# Fitting a minibinder to a helix and strand of CbiX

A surface that mixes acidic and basic side chains with a few small nonpolar ones poses an awkward chemical problem. A binder has to bury what nonpolar surface there is, while compensating any polar group that it takes away from water. The site here was of that kind, spread over a helix, a strand and the adjoining loop of the cobalamin biosynthesis protein CbiX from a Pseudomonadota bacterium.

Target sequence: MDALLLVAHGSRHPGSSDEIRALAAKIAQTPGHQFDWVDYAFLEITEPSISEGVLGCVRKGAKHITVLPYFLATGRHVNVDIPTELEKARQEYPQVRITSTPYLGAAKEIPDILARLSQEAT

Starting minibinder, 87 residues: QYYEVYVPIFPRGRLSRRNRRRARRILRRALRRLRGRFRGAEVFYAPKYNAFLAVLEVPAEEVASEEAEEEIQRIRRRLARLLRRVR

Here is the predicted structure of the unmutated complex.
């Protein structure tokens, strides 16, 4: 079983967290992707934490968890916090393969998305 | 095109400031030897986690591959072994 875990920063504002939850649900409903389970986690403030999100995937029977950092820019969270939390999870669940994608902002498609959105200004 | 991959390595316990500098130098030297087809030779210390982070530059076309993952973990394990020898 292959799981996708979206990891976002976390926020005191419920609207921000609800957007991540809705995105995970929308991805799960999208045909053609390779994942049997799509979930989310947060680095700070909001539940589930990364540890809790990983545990949730393990309890679903995941043998491979792909983590996608939902960040538009690099920084300490992308470069230090997330890799360190994932390495702790790898040591806790050595039977599960945990990999990370590049963060969202590093995707080659981002410039095209921005150009398209800039053309939608009113 | 290369993506930076940050690889955490944990010491057994807290190191003195002098030994952290020594560990960083040892890990940087080893990273240059071990990286093979990857690039990168930087190592820094993250106090929040008591961890050293090795920075590998991995070709974009293989960064998500199982082969690259296996090689990164091999490098991490070798660096972890060296770090355990620093007192």
């Amino acid at each position: 079983m292959d799981a996708l875990l979206l990891v976002a920063h976390g926020s005191r504002h419920p609207g921000s967290s609800d957007e991540i939850r809705a995105l995970a649900a929308k991805i799960a409903q999208t045909p053609g992707h390779q994942f049997d389970w799509v979930d989310y986690a947060f680095l700070e403030i909001t539940e589930p934490s990364i540890s809790e999100g990983v545990l949730g995937c393990v309890r679903k029977g995941a043998k491979h968890i792909t983590v996608l950092p939902y960040f538009l820019a690099t920084g300490r969270h992308v470069n230090v916090d997330i890799p360190t939390e994932l390495e702790k999870a790898r040591q806790e669940y050595p039977q599960v393969r945990i990999t990370s994608t590049p963060y969202l902002g590093a995707a080659k498609e981002i410039p095209d998305i921005l150009a398209r959105l800039s053309q939608e200004a009113t | 095109q290369y993506y930076e991959v940050y690889v955490p390595i944990f010491p057994r316990g807290r190191l003195s400031r002098r030994n952290r500098r020594r560990a960083r130098r040892i890990l940087r030297r080893a990273l240059r030897r071990l990286r093979g087809r990857f690039r990168g030779a930087e190592v820094f210390y993250a106090p929040k986690y008591n961890a050293f982070l090795a920075v590998l530059e991995v070709p974009a076309e293989e960064v998500a591959s199982e082969e690259a993952e296996e090689e990164i973990q091999r490098i991490r394990r070798r660096l972890a072994r060296l770090l355990r020898r620093v007192r």

All structures and effects on binding here came from a prediction model, so they are plausible estimates rather than measurements.

In the starting model, the binder's sheet and loops lay against the target helix. Binder Y6, P8 and F10 ran along target N79, P83, T84, E87 and Q91, while binder F44 and Y49 covered target V80. Binder K48 and Y49 engaged target D81, and binder R76 paired with target E87. Beyond the helix, binder Y3 and V63 rested on target P102, and binder E66 and E69 formed salt bridges with target R97. Each candidate was made from the current lead, the best design up to that point.

## 1. Y6→H

The mutation Y6→H, in the binder's first strand, left predicted affinity about the same. The tyrosine had lain against target N79 and P83. Histidine gave up P83 but stayed on N79 and hydrogen-bonded to its backbone, which may have been an even trade. The starting design remained the current lead.

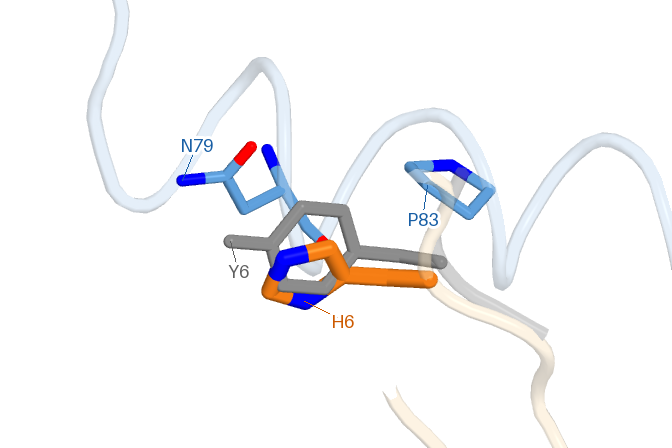
Binder Y6→H beside target N79 and P83, with the old side chain in gray, the new one in orange and target residues in blue. These views use one predicted model apiece and draw its polar contacts as dashes; the text follows the consensus of the predictions, so the two can differ.

## 2. A60→E

In a binder loop, A60→E was predicted to improve binding. Alanine had made no lasting contact, and the glutamate only grazed target K108. Opposite charges attract without close packing, so a favorable pull toward the lysine was a reasonable explanation. This candidate became the current lead.

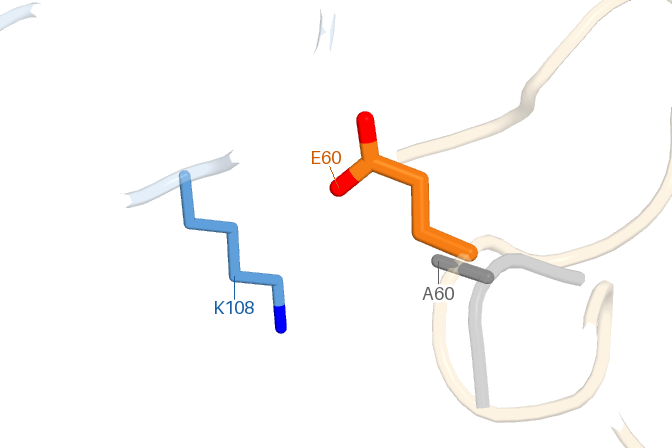
Binder A60→E with target K108.

## 3. A68→E

The same substitution in the binder's second helix, A68→E, was expected to hurt. Neither residue held a contact with the target, so the interface did not explain the loss. Alanine is an excellent helix former, and the cost may have arisen within the binder. A68 was kept.

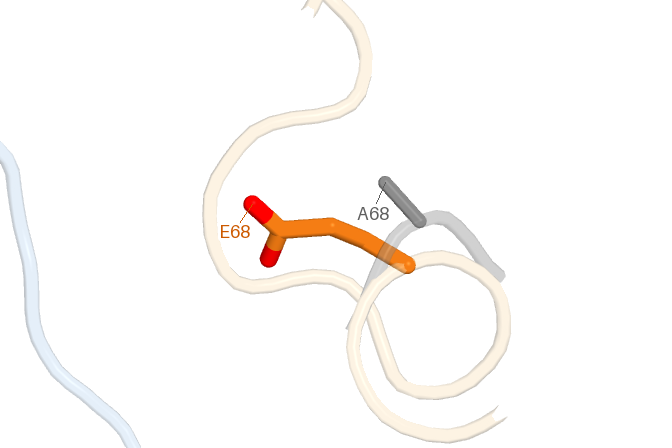
Binder A68→E, with no target residue near enough to be drawn.

## 4. P8→Q and Y49→E

Together, P8→Q in the first strand and Y49→E in a loop were predicted to diminish binding severely. The proline had fitted against target P83, T84 and E87, and the tyrosine had covered target V80, D81 and T84 while hydrogen-bonding to D81. The candidate could not be placed reliably on the target, so its contacts were unknown. Putting a carboxylate beside D81 was a likely liability, but losing the proline could also have mattered. Neither mutation was retained.

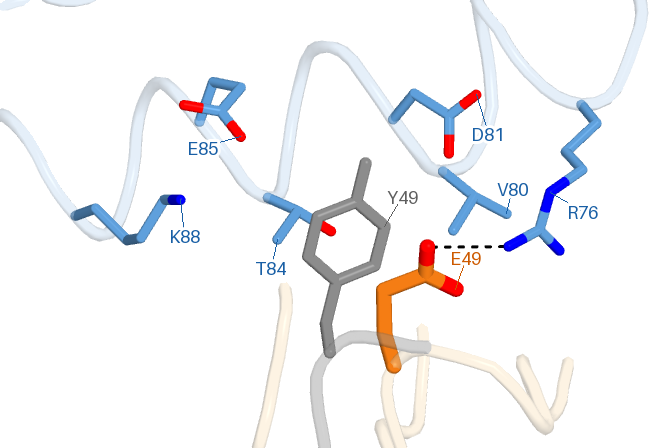
Binder Y49→E among target R76, V80, D81, T84, E85 and K88.

## 5. L53→M

Predicted affinity was higher with L53→M, in the binder's third strand. Leucine had only brushed target N79, V80 and T84, whereas methionine settled against V80. Its longer, unbranched side chain probably reached a nonpolar surface that leucine could not fit as well. Binder F10 lost its contact with target Q91, evidently a tolerable price, and M53 joined the current lead.

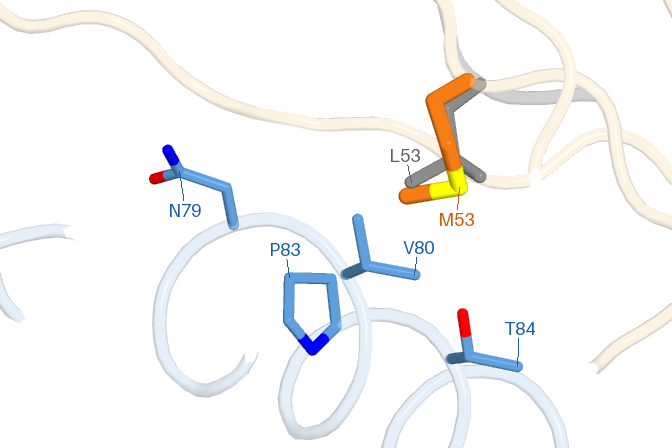
Binder L53→M facing target N79, V80, P83 and T84.

## 6. Y49→I and Q73→E

The candidate carrying Y49→I and, in the second helix, Q73→E was expected to be a far weaker binder. No trustworthy bound arrangement emerged. Isoleucine could not supply the tyrosine's hydrogen bond to target D81. The glutamine had sat at the fringe of target E87 and R90, where a new acid might have been repelled by E87. Either mutation could have been responsible, and both were dropped.

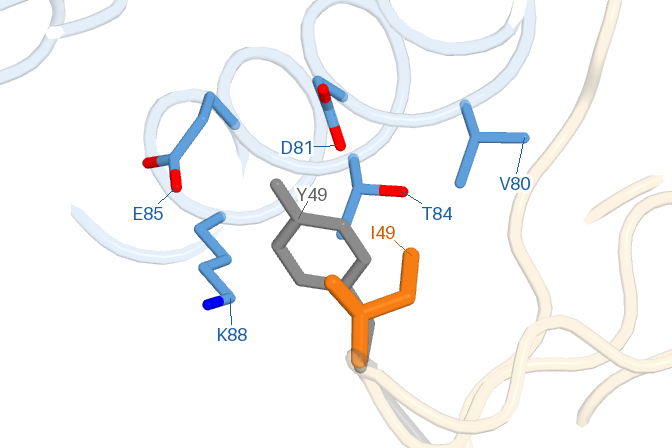
Binder Y49→I, laid onto the earlier design's pose, with target V80, D81, T84, E85 and K88.

## 7. R76→E

Reversing a charge in the binder's second helix with R76→E was predicted to impair binding greatly. The arginine had lain along target E87 and formed a salt bridge with it. Glutamate put a negative charge close to that same carboxylate, presumably turning attraction into repulsion. The current lead kept its arginine.

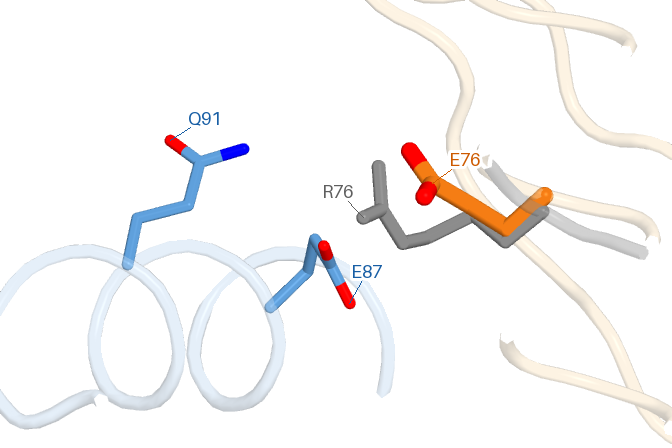
Binder R76→E opposite target E87 and Q91.

## 8. E4→P

E4→P, in the binder's first strand, was predicted to boost binding. Position 4 had no persistent target contact before or after. Elsewhere, binder Q73 gained a hydrogen bond to target E87, and binder E69 stopped packing against target R97. Proline restricts the backbone and might have adjusted how the binder sat, though the contacts did not establish a cause. The mutation was carried forward.

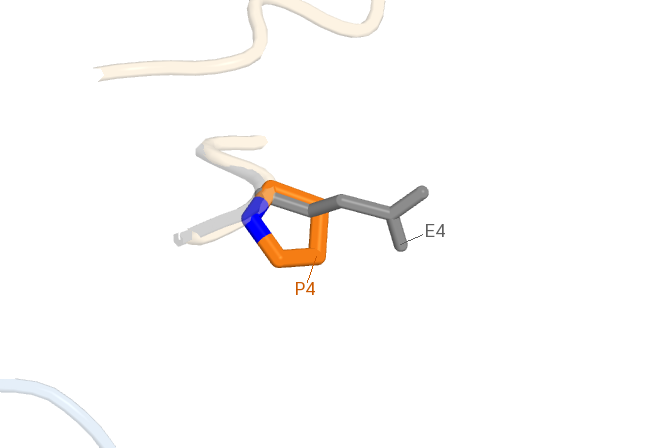
Binder E4→P, with no target residue within drawing distance.

## 9. Y6→K

With Y6→K, predicted affinity was essentially unchanged. Lysine kept the tyrosine's contacts with target N79 and P83 and added a hydrogen bond to N79, suggesting that its methylene chain could stand in for the ring. Farther away, binder A64 gained a backbone hydrogen bond with target T99, and binder E66 met and hydrogen-bonded to target H64. These additions brought no clear advantage, and the current lead stood.

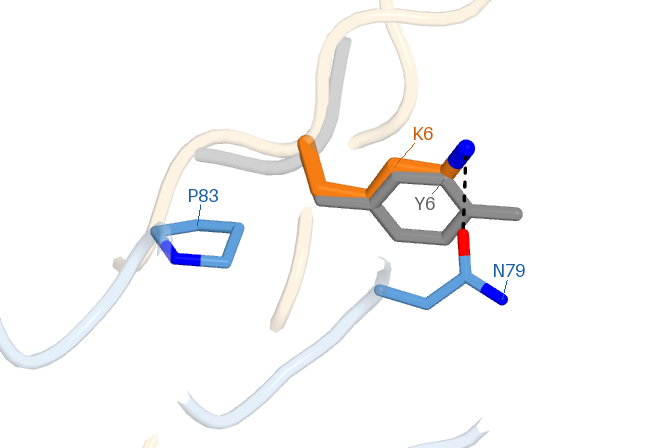
Binder Y6→K next to target N79 and P83.

## 10. Y3→Q

Predicted affinity was much lower after Y3→Q, in the first strand. In the current lead, this tyrosine rested on target P102 and Y103 and hydrogen-bonded to the Y103 backbone. Glutamine maintained none of this, and binder V63 also came away from P102. A new salt bridge between binder K48 and target E44 did not make up the loss. The ring seemed to anchor this end of the interface, and Y3 stayed.

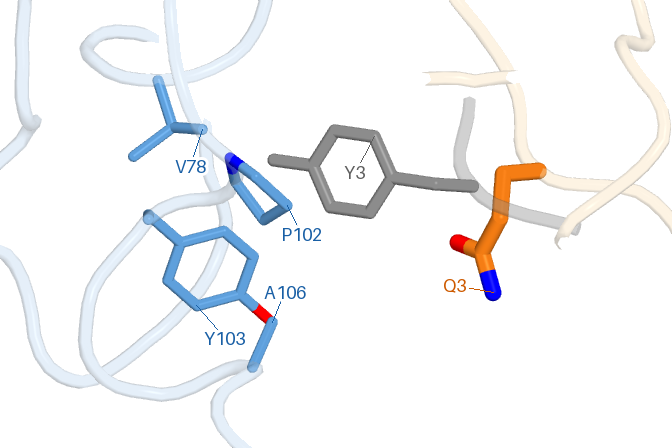
Binder Y3→Q with target V78, P102, Y103 and A106.

## 11. M53→N

M53→N was predicted to diminish binding. Where methionine had pressed against target V80, the shorter, polar asparagine scarcely reached it. Taken with the earlier leucine, this suggested that the position needed both reach and nonpolar character. Methionine was retained.

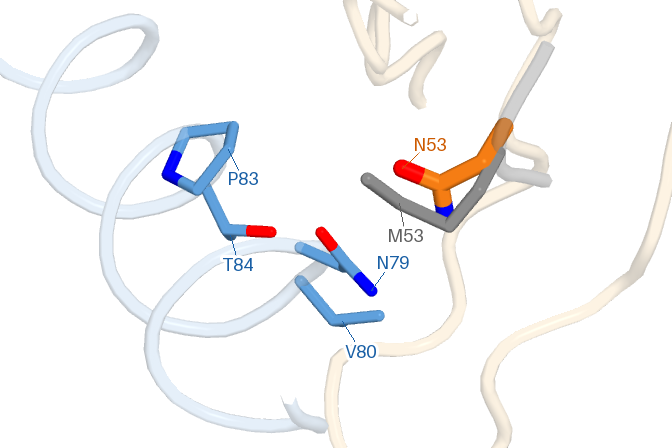
Binder M53→N near target N79, V80, P83 and T84.

## 12. Y6→F

Removing a hydroxyl with Y6→F was expected neither to help nor to hurt. Phenylalanine lay against target N79 and P83 just as tyrosine had, so the hydroxyl appeared dispensable. The current lead was left as it was.

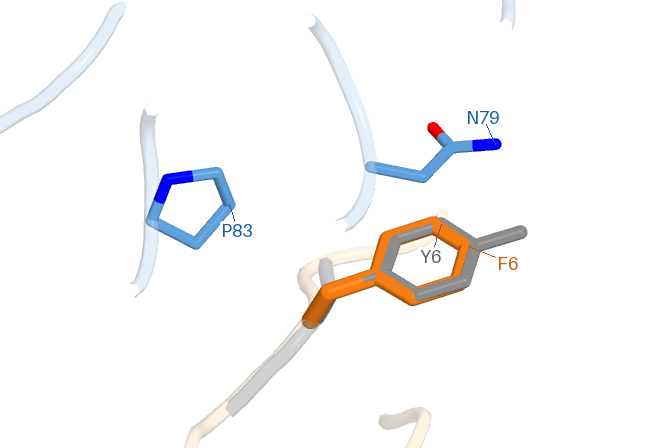
Binder Y6→F alongside target N79 and P83.

## 13. Y6→W and K48→Y

Pairing Y6→W with the loop mutation K48→Y was predicted to impair binding sharply. Tryptophan kept target N79 but contacted V80 instead of P83, and binder F44 lost its own hold on V80. At position 48, the salt bridge to target D81 gave way to a glancing contact with the target's R76. Crowding by the larger ring and loss of the charge pair were both credible causes, which this candidate could not separate. It was set aside.

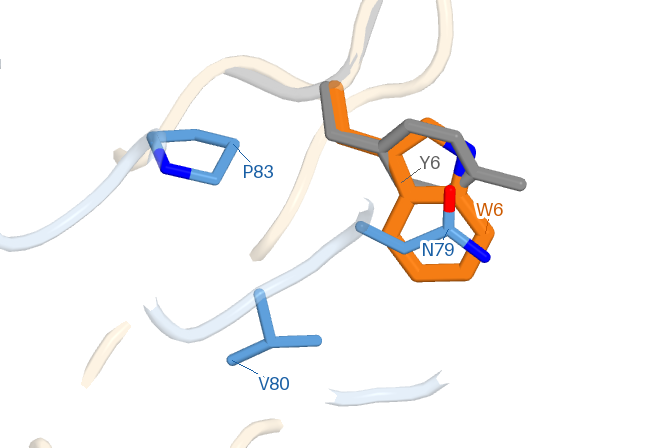
Binder Y6→W with target N79, V80 and P83.

## 14. R76→K

The binder mutation R76→K gave a candidate expected to be a weaker binder. Lysine still lay against target E87 and kept the salt bridge, but binder Q73 lost its hydrogen bond to E87 and binder P8 lost contact with target T84. The penalty was smaller than with glutamate, so charge probably supplied part of the arginine's value. Its length and broad guanidinium group may also have supported the neighboring contacts. Arginine remained in the current lead.

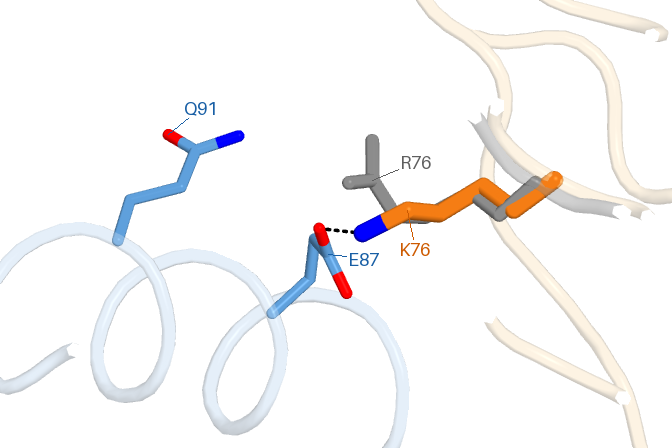
Binder R76→K beside target E87 and Q91.

## 15. F10→W and A64→L

The loop mutations F10→W and A64→L were together expected to help. Tryptophan preserved the phenylalanine's contacts with target T84 and E87 and extended to K88. Leucine stayed on target T101, as alanine had, and gained a backbone hydrogen bond with target R97, while binder E69 acquired a hydrogen bond to target T99. Larger side chains may have improved the fit on both helix and strand, but neither mutation was tested alone. Both entered the current lead.

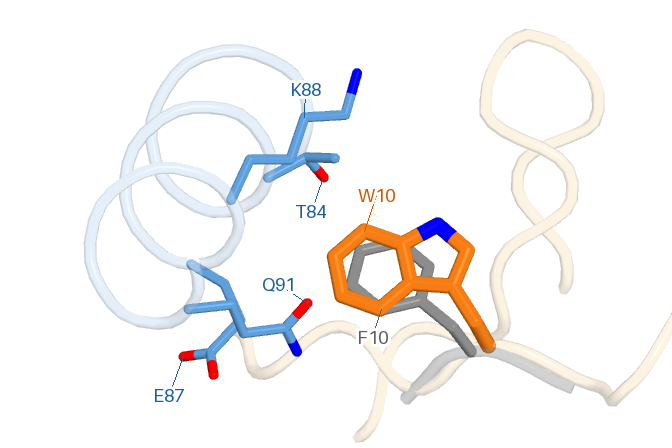
Binder F10→W against target T84, E87, K88 and Q91.

## 16. Y6→G

Y6→G was expected to hurt badly. Glycine made only faint contact with target N79 and P83, and salt bridges disappeared between binder E60 and target K108 and between binder E66 and target R97. Since histidine, lysine and phenylalanine had been tolerated, the position seemed to need a side chain of some substance against N79. Glycine's flexibility could also have loosened the strand. The mutation was not kept.

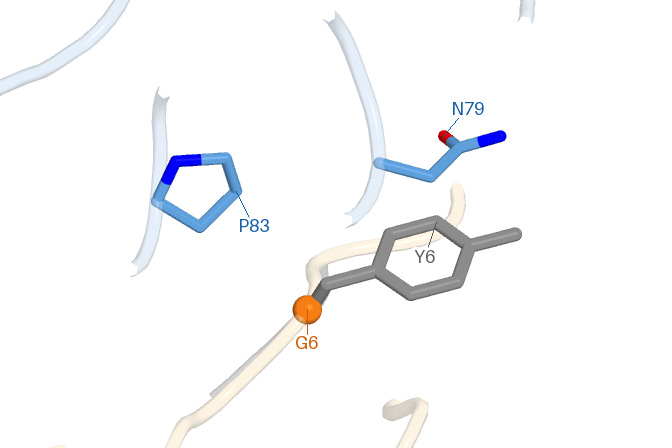
Binder Y6→G opposite target N79 and P83.

## 17. V63→E and E69→P

With V63→E in a loop and E69→P in the second helix, predicted affinity was far lower. Binder E63 still lay on target P102 and binder P69 on target T99, but proline could make neither the old salt bridge to target R97 nor the hydrogen bond to T99. Binder L64 lost its contacts with target R97 and T101, and binder E66 exchanged its salt bridge to R97 for a backbone hydrogen bond. Proline may have distorted the helix, and a charge against P102 may have been costly, but their shares were unresolved. The current lead was unchanged.

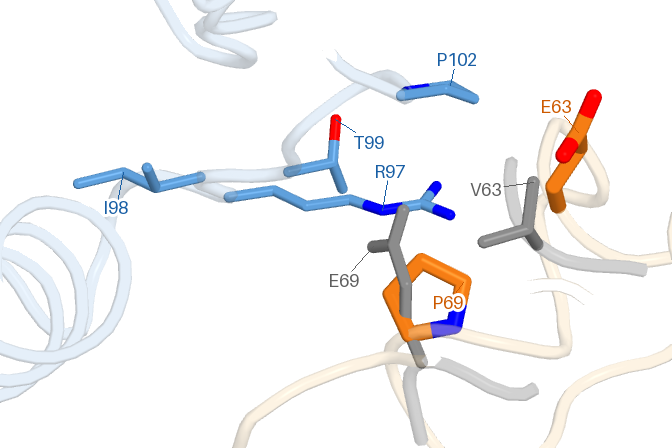
Binder V63→E and E69→P with target R97, I98, T99 and P102.

## The final design and what the target asked for

The best design was candidate 15, which carried E4→P, F10→W, L53→M, A60→E and A64→L. It was expected to be a far stronger binder than the starting design, and its interface was modelled with confidence.

Final sequence: QYYPVYVPIWPRGRLSRRNRRRARRILRRALRRLRGRFRGAEVFYAPKYNAFMAVLEVPEEEVLSEEAEEEIQRIRRRLARLLRRVR

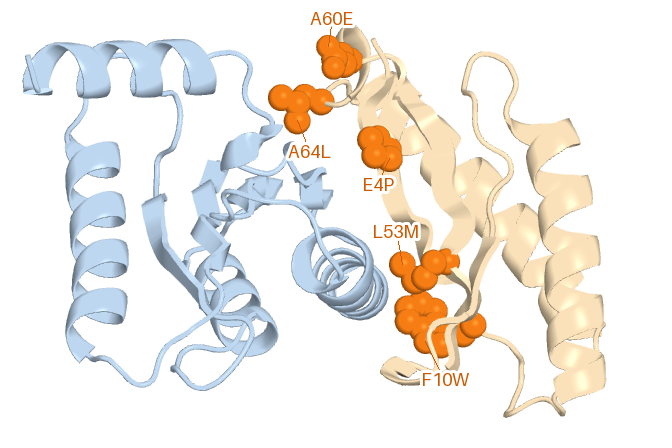
The whole final complex, with the target in pale blue, the binder in pale orange and side chains that differ from the start as orange spheres.

The predictions favored aromatic and nonpolar side chains over the target's small exposed patches. Binder Y3 belonged on target P102 and Y103, and a long, flexible M53 on target V80. Binder position 6 accepted tyrosine, phenylalanine, histidine or lysine against target N79. Binder P8, Y49 and W10 on the target helix, and V63 and L64 on the target loop, fitted the same pattern, although they were changed only in paired mutations. Proline at binder position 4 was favored without any steady contact.

Around that packing, the predictions favored complementary charges: arginine rather than lysine at binder position 76 for target E87, and glutamate at binder position 60 for target K108. The best model also kept binder K48 on target D81, and binder E66 and E69 on target R97. The predictions argued against an acid facing target E87, glutamine at binder position 3, glycine at 6, asparagine at 53 and glutamate at 68. With less certainty about the cause, they also disfavored combinations that removed the binder's partners for target D81 or put proline in its second helix.